# Side-chain replacements in a minibinder against an Anaeroplasma bactoclasticum transposase/invertase

The site posed a problem of mixed chemistry: nonpolar side chains lay among acidic and basic ones, on helices joined by short loops. A binder had to cover the oily surface while accommodating the neighbouring charges. The target was a TIGR01784-family transposase/invertase from Anaeroplasma bactoclasticum, possibly a single domain of it, and the binder was a helical, 79-residue minibinder. No design was made or assayed; all structures and binding outcomes were computed.

Target sequence: MVQYTEEERKMLERYELERDARNKAELEYYTLLNAAKKEGHEEGKAEIIKSMHDFGMSIEEIAKVCKLDIDYIKEVLK

Starting binder, the first lead: SEEEEEEEEEEFEEAVNLMANHIKKVMKKMPPEVRKIAKKMMKKFKKFAKKEDLEDVILLFVAIMKKLKKLAAEEEANQ

Structure prediction before any mutation:
Amino acid sequence: MVQYTEEERKMLERYELERDARNKAELEYYTLLNAAKKEGHEEGKAEIIKSMHDFGMSIEEIAKVCKLDIDYIKEVLK
Amino acid sequence: SEEEEEEEEEEFEEAVNLMANHIKKVMKKMPPEVRKIAKKMMKKFKKFAKKEDLEDVILLFVAIMKKLKKLAAEEEANQ
């Protein structure tokens, strides 16, 4: 077991905190993406359409983005 | 075919542009602190869209919009 001086221990601790903060920011982005994928897989098409419309996207914009029929989107939004 | 691939790339780029433009439009109505976050998310969104499938890009877009809406509501509640 290697023993470190107090100064070395503080430097290692600071490095780990900085590394962990950087990794946390990246992890937060991938966590957001993974949650979105999980929500999208099961009941996701209808939920996605409703969310996009709630955000203010038009039915035509949603159809172009999602490659879906306008009539289908209208049915979902009823 | 090569013609089919060109059409898919054009449709893909149009879809990404529609989503990015929508983020840009919506963030103008948001508090300044949330707008700053939205600009960062939009930059990362555009980078992500260049290397991922449209389905994943749509999912990220929805996630970004949900996050921004929540942050905007929280910021307004503090005022």

## Step 1: K25R, V26N, K69M

Following K25R, V26N and K69M, the binder was predicted to bind about as strongly as before. Its Arg25 formed a salt bridge with target Glu61, Met69 settled against target Phe55, and Asn26 only grazed that ring, as valine had. The added contacts brought no evident benefit, and the starting design remained the current lead.

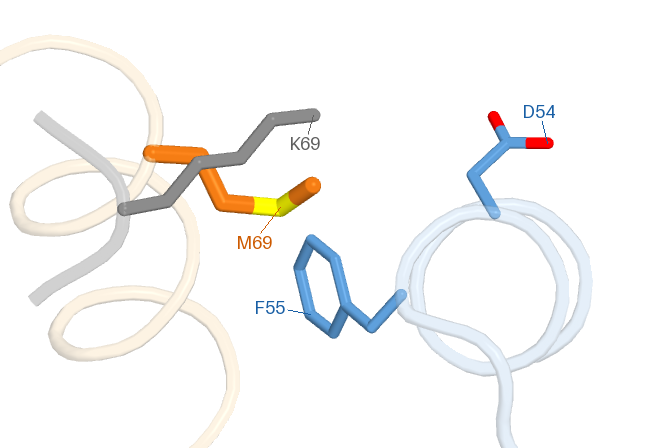
K69M near target Asp54 and Phe55, with the old side chain gray, the new one orange and target residues blue. Only one of the repeated predictions is pictured each time, with dashes for its possible hydrogen bonds; some don't hold up in repeat predictions, and the text doesn't count them.

## Step 2: L18I, H22N, K47E

Under L18I, H22N and K47E, predicted affinity moved upward. Binder Ile18 kept leucine's contacts with target Lys64 and Val65 and also reached Glu61. Binder Asn22 exchanged histidine's hydrogen bond to the target Phe55 backbone for one to Glu61, while position 47 made no lasting contact. A closer fit around target Glu61 may have helped, although no replacement was isolated. All three were carried forward.

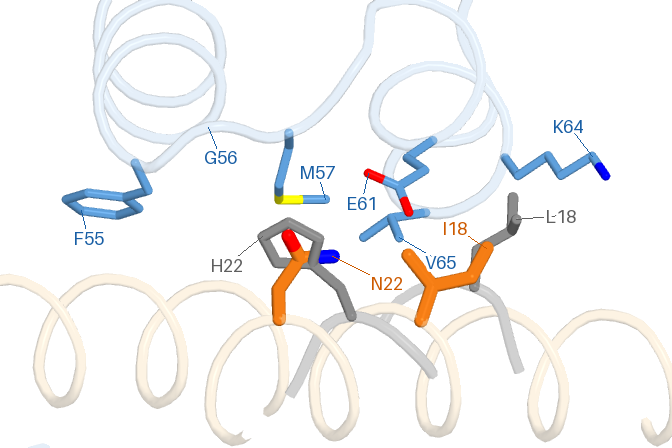
L18I and H22N with target Phe55, Gly56, Met57, Glu61, Lys64 and Val65.

## Step 3: K44R, K51E, E52L

Versus the current lead, K44R with K51E and E52L was predicted to bind about equally well. Binder Arg44 lay against target Ala25 and Tyr29, like lysine. Binder Glu51 turned a salt bridge with target Glu26 into a meeting of like charges, perhaps offsetting the new contact of Leu52 with target Leu33. The lead was unchanged.

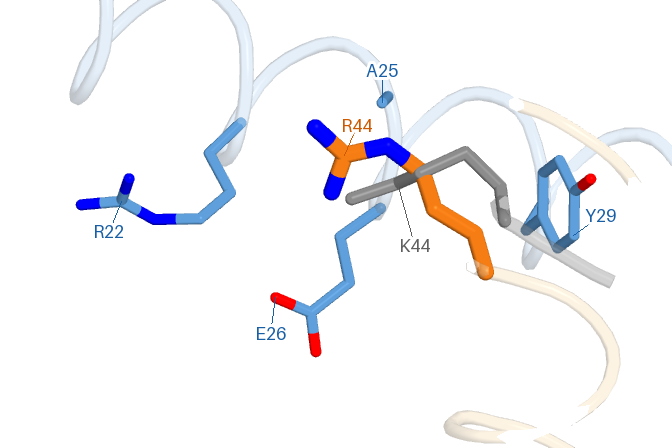
K44R with target Arg22, Ala25, Glu26 and Tyr29.

## Step 4: L59N, A63I

The predicted outcome for L59N and A63I, relative to the current lead, was a wash. In helix 3, binder position 59 moved from target Lys37 to Ala36, and the larger Ile63 covered target Leu32, Ala35 and Ala36. Target Lys37 switched salt-bridge partners from binder Asp56 to Glu52, and binder Asn22 lost its hydrogen bond. Neither replacement was kept.

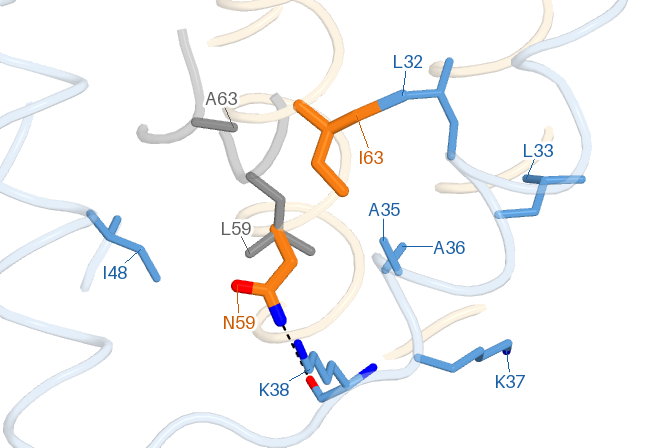
L59N and A63I with target Leu32, Leu33, Ala35, Ala36, Lys37, Lys38 and Ile48.

## Step 5: M41E, K69M, K70R

The variant carrying M41E, K69M and K70R showed a gain in computed affinity. Binder Met69 and Phe61 both gained contact with target Phe55, while Arg70 found no steady partner. Binder Glu41 gave up methionine's contacts with target Tyr29, and the bond from Asn22 to target Glu61 disappeared. Fuller burial of the Phe55 ring was a plausible cause, but K69M had accompanied no gain in step 1. This variant became the current lead.

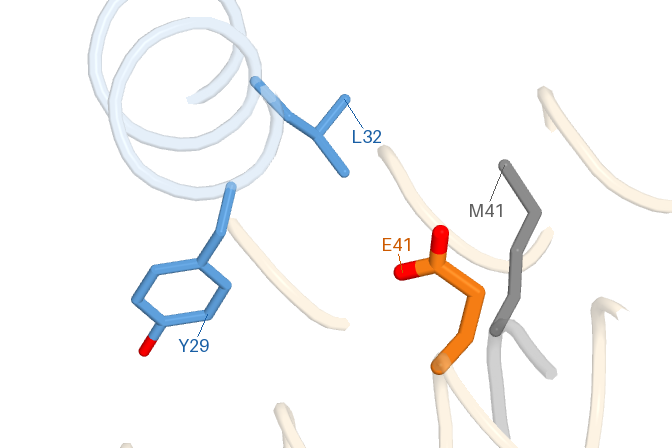
M41E with target Tyr29 and Leu32.

## Step 6: I18E, L54I, D56K

I18E with L54I and D56K was flagged as probably far looser than the current lead. No reliable binding mode emerged. In the lead, binder Ile18 lay against target Glu61, Lys64 and Val65, Leu54 touched target Lys67, and Asp56 paired with target Lys37. The replacements could have placed like charges beside both Glu61 and Lys37. They were discarded.

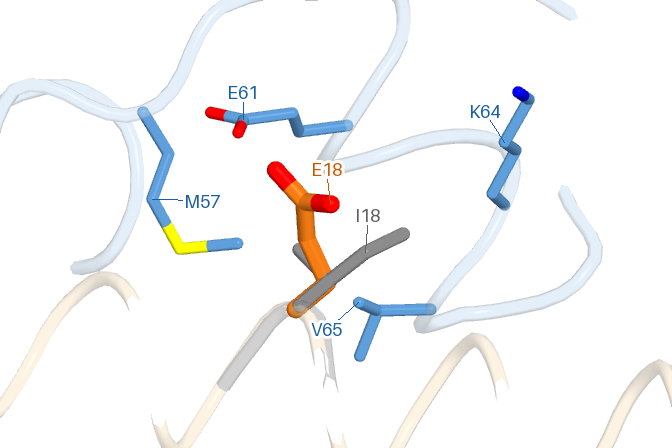
I18E, laid onto the earlier design's pose, with target Met57, Glu61, Lys64 and Val65.

## Step 7: L59A, I64Q

Following L59A and I64Q, modelled binding stayed about the same. The binder shifted, with Ala59 meeting target Leu32 and Leu33 where leucine had met Ala36, Lys37 and Gly40. Binder position 64 had no steady contact either way. As in step 4, leucine at 59 appeared dispensable. The lead stood.

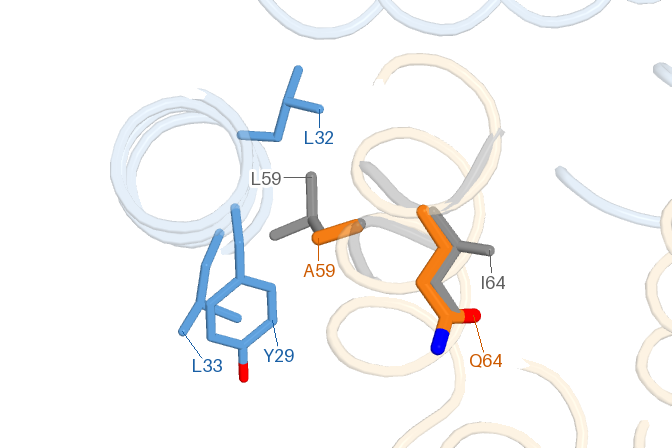
L59A and I64Q with target Tyr29, Leu32 and Leu33, the old binder laid onto the new pose.

## Step 8: K44P, M65L

Under K44P and M65L, predicted affinity moved downward. Binder Pro44 still touched target Tyr29 but lost lysine's hydrogen bond to the Ala25 backbone, and proline may have strained helix 2. Binder Leu65 stayed against target Phe55, whereas Phe61 lost that contact. Either replacement could have been responsible, and neither was kept.

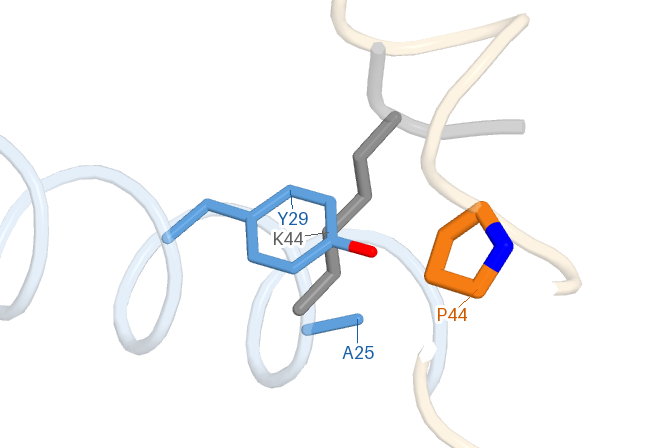
K44P with target Ala25 and Tyr29.

## Step 9: E14A, E55R

Versus the current lead, E14A with E55R was predicted to bind worse. Alanine removed the helix 1 salt bridge between binder Glu14 and target Lys64. Binder Glu55 had only brushed target His41, and arginine made no lasting contact, so the lost bridge seemed the likelier cause. The lead was retained.

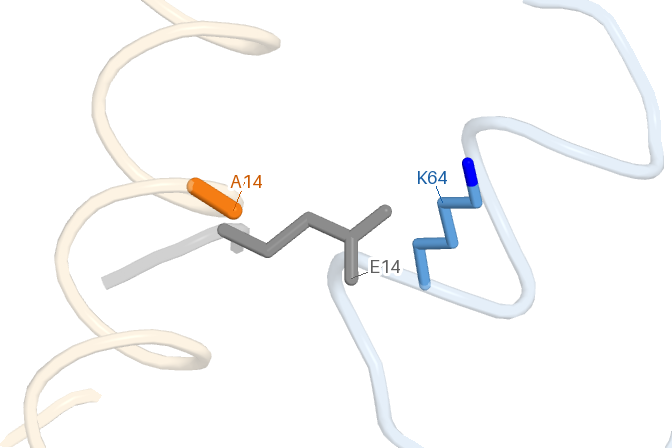
E14A with target Lys64.

## Step 10: E41Q, F61Y, M65F

The predicted outcome for E41Q, F61Y and M65F was a large loss. Binder Tyr61 still met target Met52, Phe55 and Met57, and Phe65 still met Phe55. Binder Gln41 lost only a marginal contact, and Leu54 left target Lys67. These differences explained little, though an added hydroxyl and a rigid ring may have suited the nonpolar patch poorly. The variant was dropped.

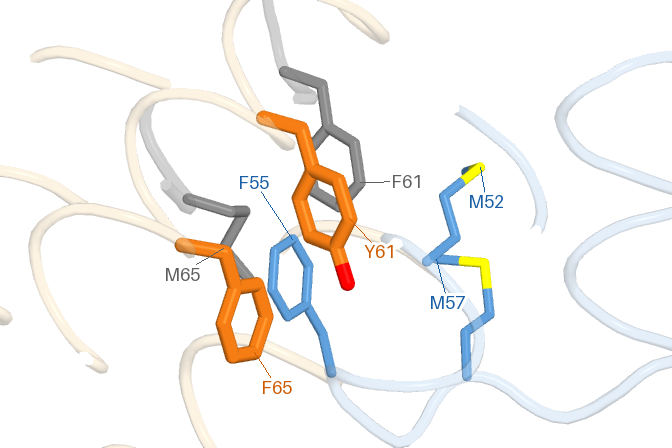
F61Y and M65F with target Met52, Phe55 and Met57.

## Step 11: I18A, E41M

The variant carrying I18A and E41M showed a large loss in computed affinity. It could not be placed reliably on the target. Binder Met41 had been tolerated in earlier leads, so suspicion fell on Ala18, probably too small to cover target Val65 and the adjacent side-chain stems. The lead was unchanged.

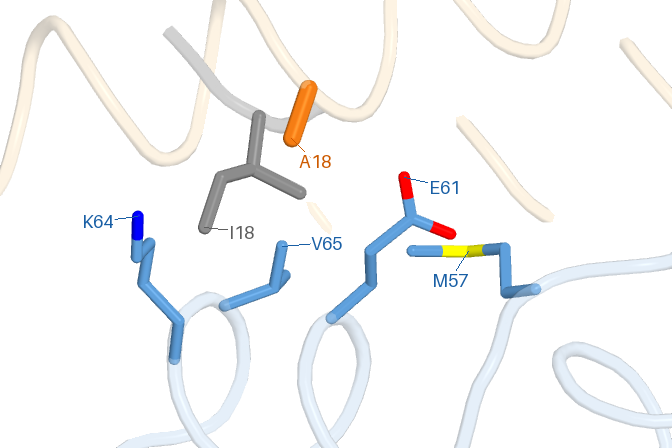
I18A with target Met57, Glu61, Lys64 and Val65.

## Step 12: K44M, V62T, K66L

K44M with V62T and K66L was flagged as probably looser than the current lead. Binder Met44 lost the hydrogen bond to the target Ala25 backbone, and Leu66 stayed against target Phe55 but forfeited the salt bridge to Glu39. Binder Thr62 brought a hydroxyl beside target Met52 and Phe55. Each could have contributed, and none was kept.

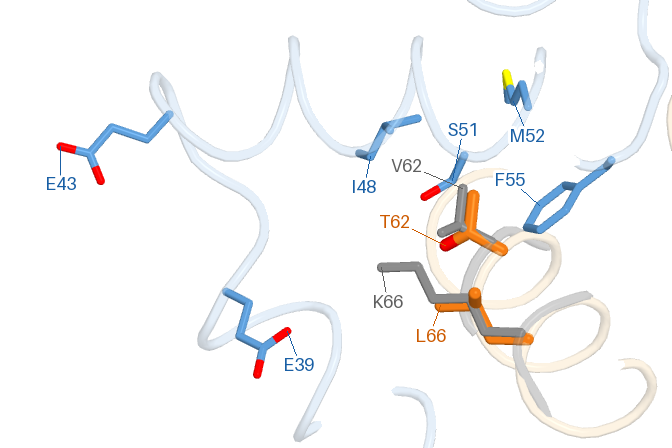
V62T and K66L with target Glu39, Glu43, Ile48, Ser51, Met52 and Phe55.

## Step 13: I18Q, L59K

Following I18Q and L59K, the binder was predicted to bind far more weakly. The model gave no dependable complex. Binder Gln18 offered a polar amide where isoleucine had covered target Val65, and Lys59 added positive charge where leucine had touched target Lys37. Both were rejected.

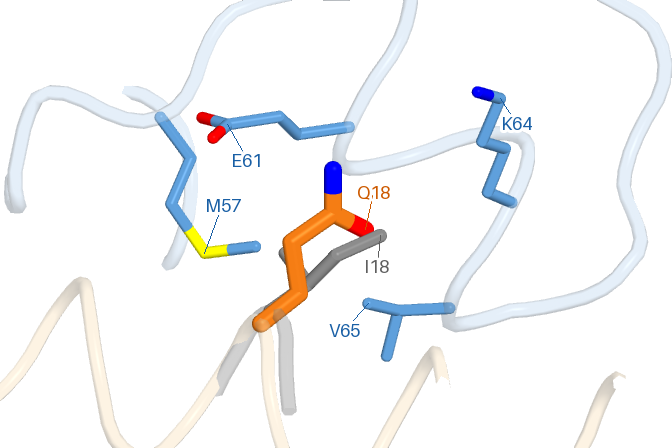
I18Q, laid onto the earlier design's pose, with target Met57, Glu61, Lys64 and Val65.

## Step 14: I18A, L59I, L60M

Under I18A, L59I and L60M, predicted affinity fell sharply. The pose shifted: binder Ala18 only grazed target Val65, and Glu14 lost its bridge to target Lys64. Binder Ile59 met target Tyr30, Leu33 and Lys37, while Met60 left target Leu32. Together with step 11, this suggested that helix 1 needed nonpolar bulk at position 18. The lead stood.

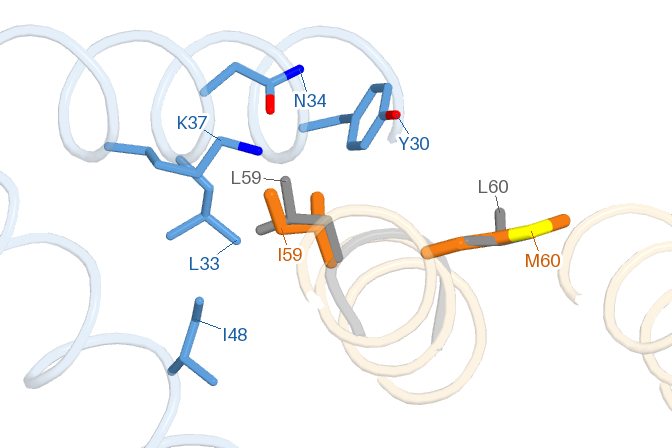
L59I and L60M with target Tyr30, Leu33, Asn34, Lys37 and Ile48, the old binder laid onto the new pose.

## Step 15: F48Y, D56R

Versus the current lead, F48Y with D56R was predicted to bind about equally well. Binder Tyr48 traded contacts with target Tyr29 and Leu33 for a slight touch on Tyr30, and Arg56 replaced the salt bridge to target Lys37 with like charges. These contacts apparently mattered little, which also made D56K a less likely culprit in step 6. The lead was retained.

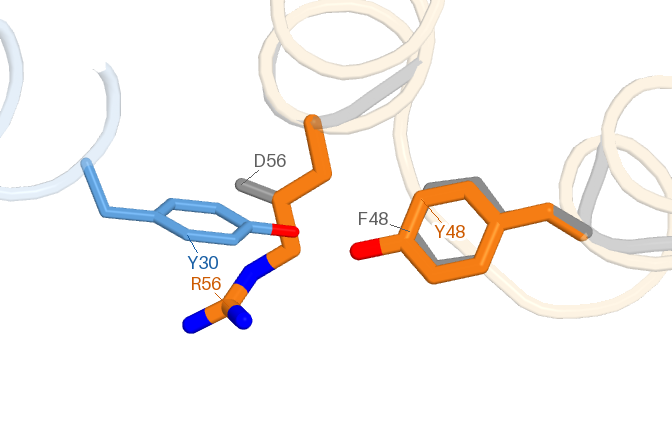
D56R and F48Y with target Tyr30, the old binder laid onto the new pose.

## Step 16: M19I, I58Y, M65F

The predicted outcome for M19I, I58Y and M65F was a large loss. No credible bound arrangement was found. In the lead, binder Met19 and Ile58 both touched target Val65, with Ile58 also reaching Cys66, where tyrosine may have been too bulky. M65F had also featured in step 10, but was never tested alone. The variant was discarded.

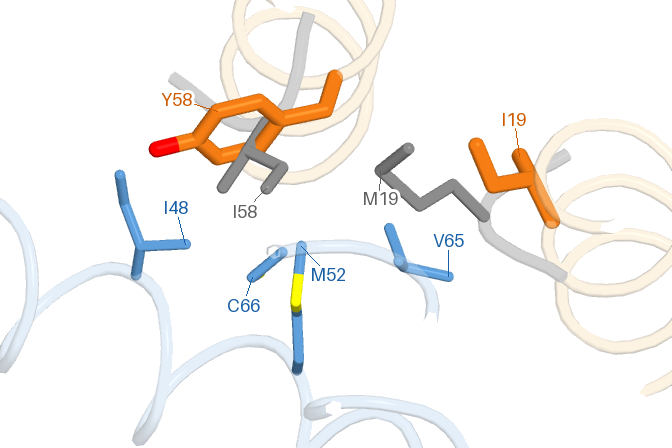
I58Y and M19I with target Ile48, Met52, Val65 and Cys66.

## Step 17: V26N, A63K

The variant carrying V26N and A63K showed a gain in computed affinity. Binder Asn26 hydrogen-bonded to the backbone of target Phe55, a residue valine had only skimmed, and Asn22 joined it. Binder Lys63 lost alanine's slight contacts with target Leu32 and Ala36, and Leu54 left target Lys67. The paired amides offered a plausible explanation, dependent on context, since Asn26 had formed no such bond in step 1. Both replacements were kept.

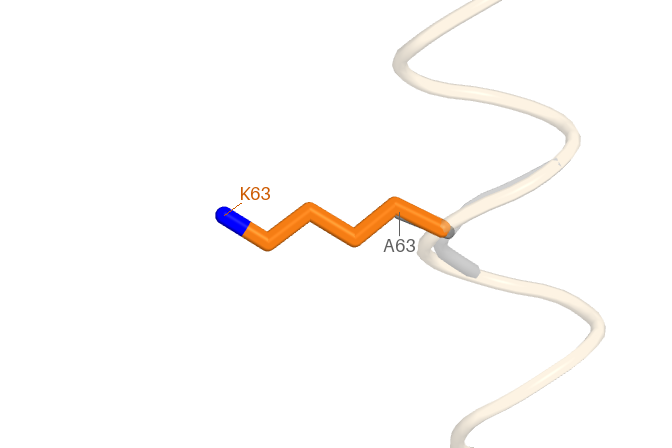
A63K, with the old binder laid onto the new pose and no target residue close enough to be drawn.

## The final design

The best design combined L18I, H22N, V26N, M41E, K47E, A63K, K69M and K70R. It was predicted to bind far better than the start, with a confidently modelled interface.

Final sequence: SEEEEEEEEEEFEEAVNIMANNIKKNMKKMPPEVRKIAKKEMKKFKEFAKKEDLEDVILLFVKIMKKLMRLAAEEEANQ

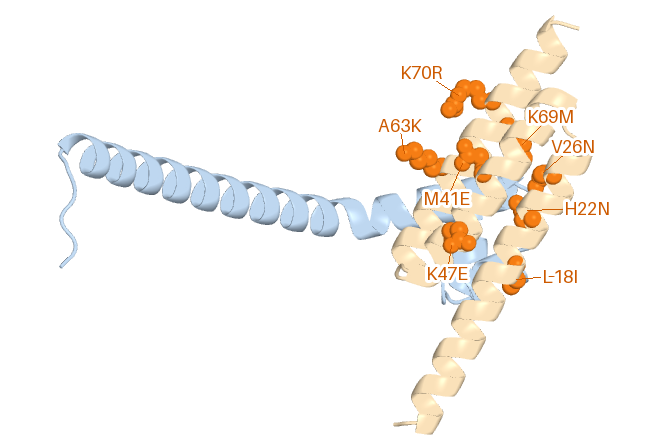
The final complex, target pale blue and binder pale orange, with side chains that differ from the start as orange spheres.

## What the predictions favored

The predictions favored nonpolar cover of two target patches. Binder Ala15, Ile18, Met19 and Ile58 surrounded target Val65, while binder Phe61, Val62, Met65 and Met69 enclosed target Phe55, with the helix 3 residues also reaching Ile48, Met52 and Met57. Polar groups lined the edges: binder Asn22 and Asn26 bonded to the target Phe55 backbone, Glu14 paired with target Lys64, and Lys66 paired with target Glu47 in the final model. Binder positions 48, 56, 59 and 63 appeared more tolerant.

The clearest thing to avoid was a small or polar residue at binder position 18. Weaker predicted binding also accompanied aromatic rings at 58 or 65, hydroxyls at 61 or 62, proline or methionine at 44, and loss of the charge at 14 or 66. Because replacements always came in groups, these preferences remained inferences.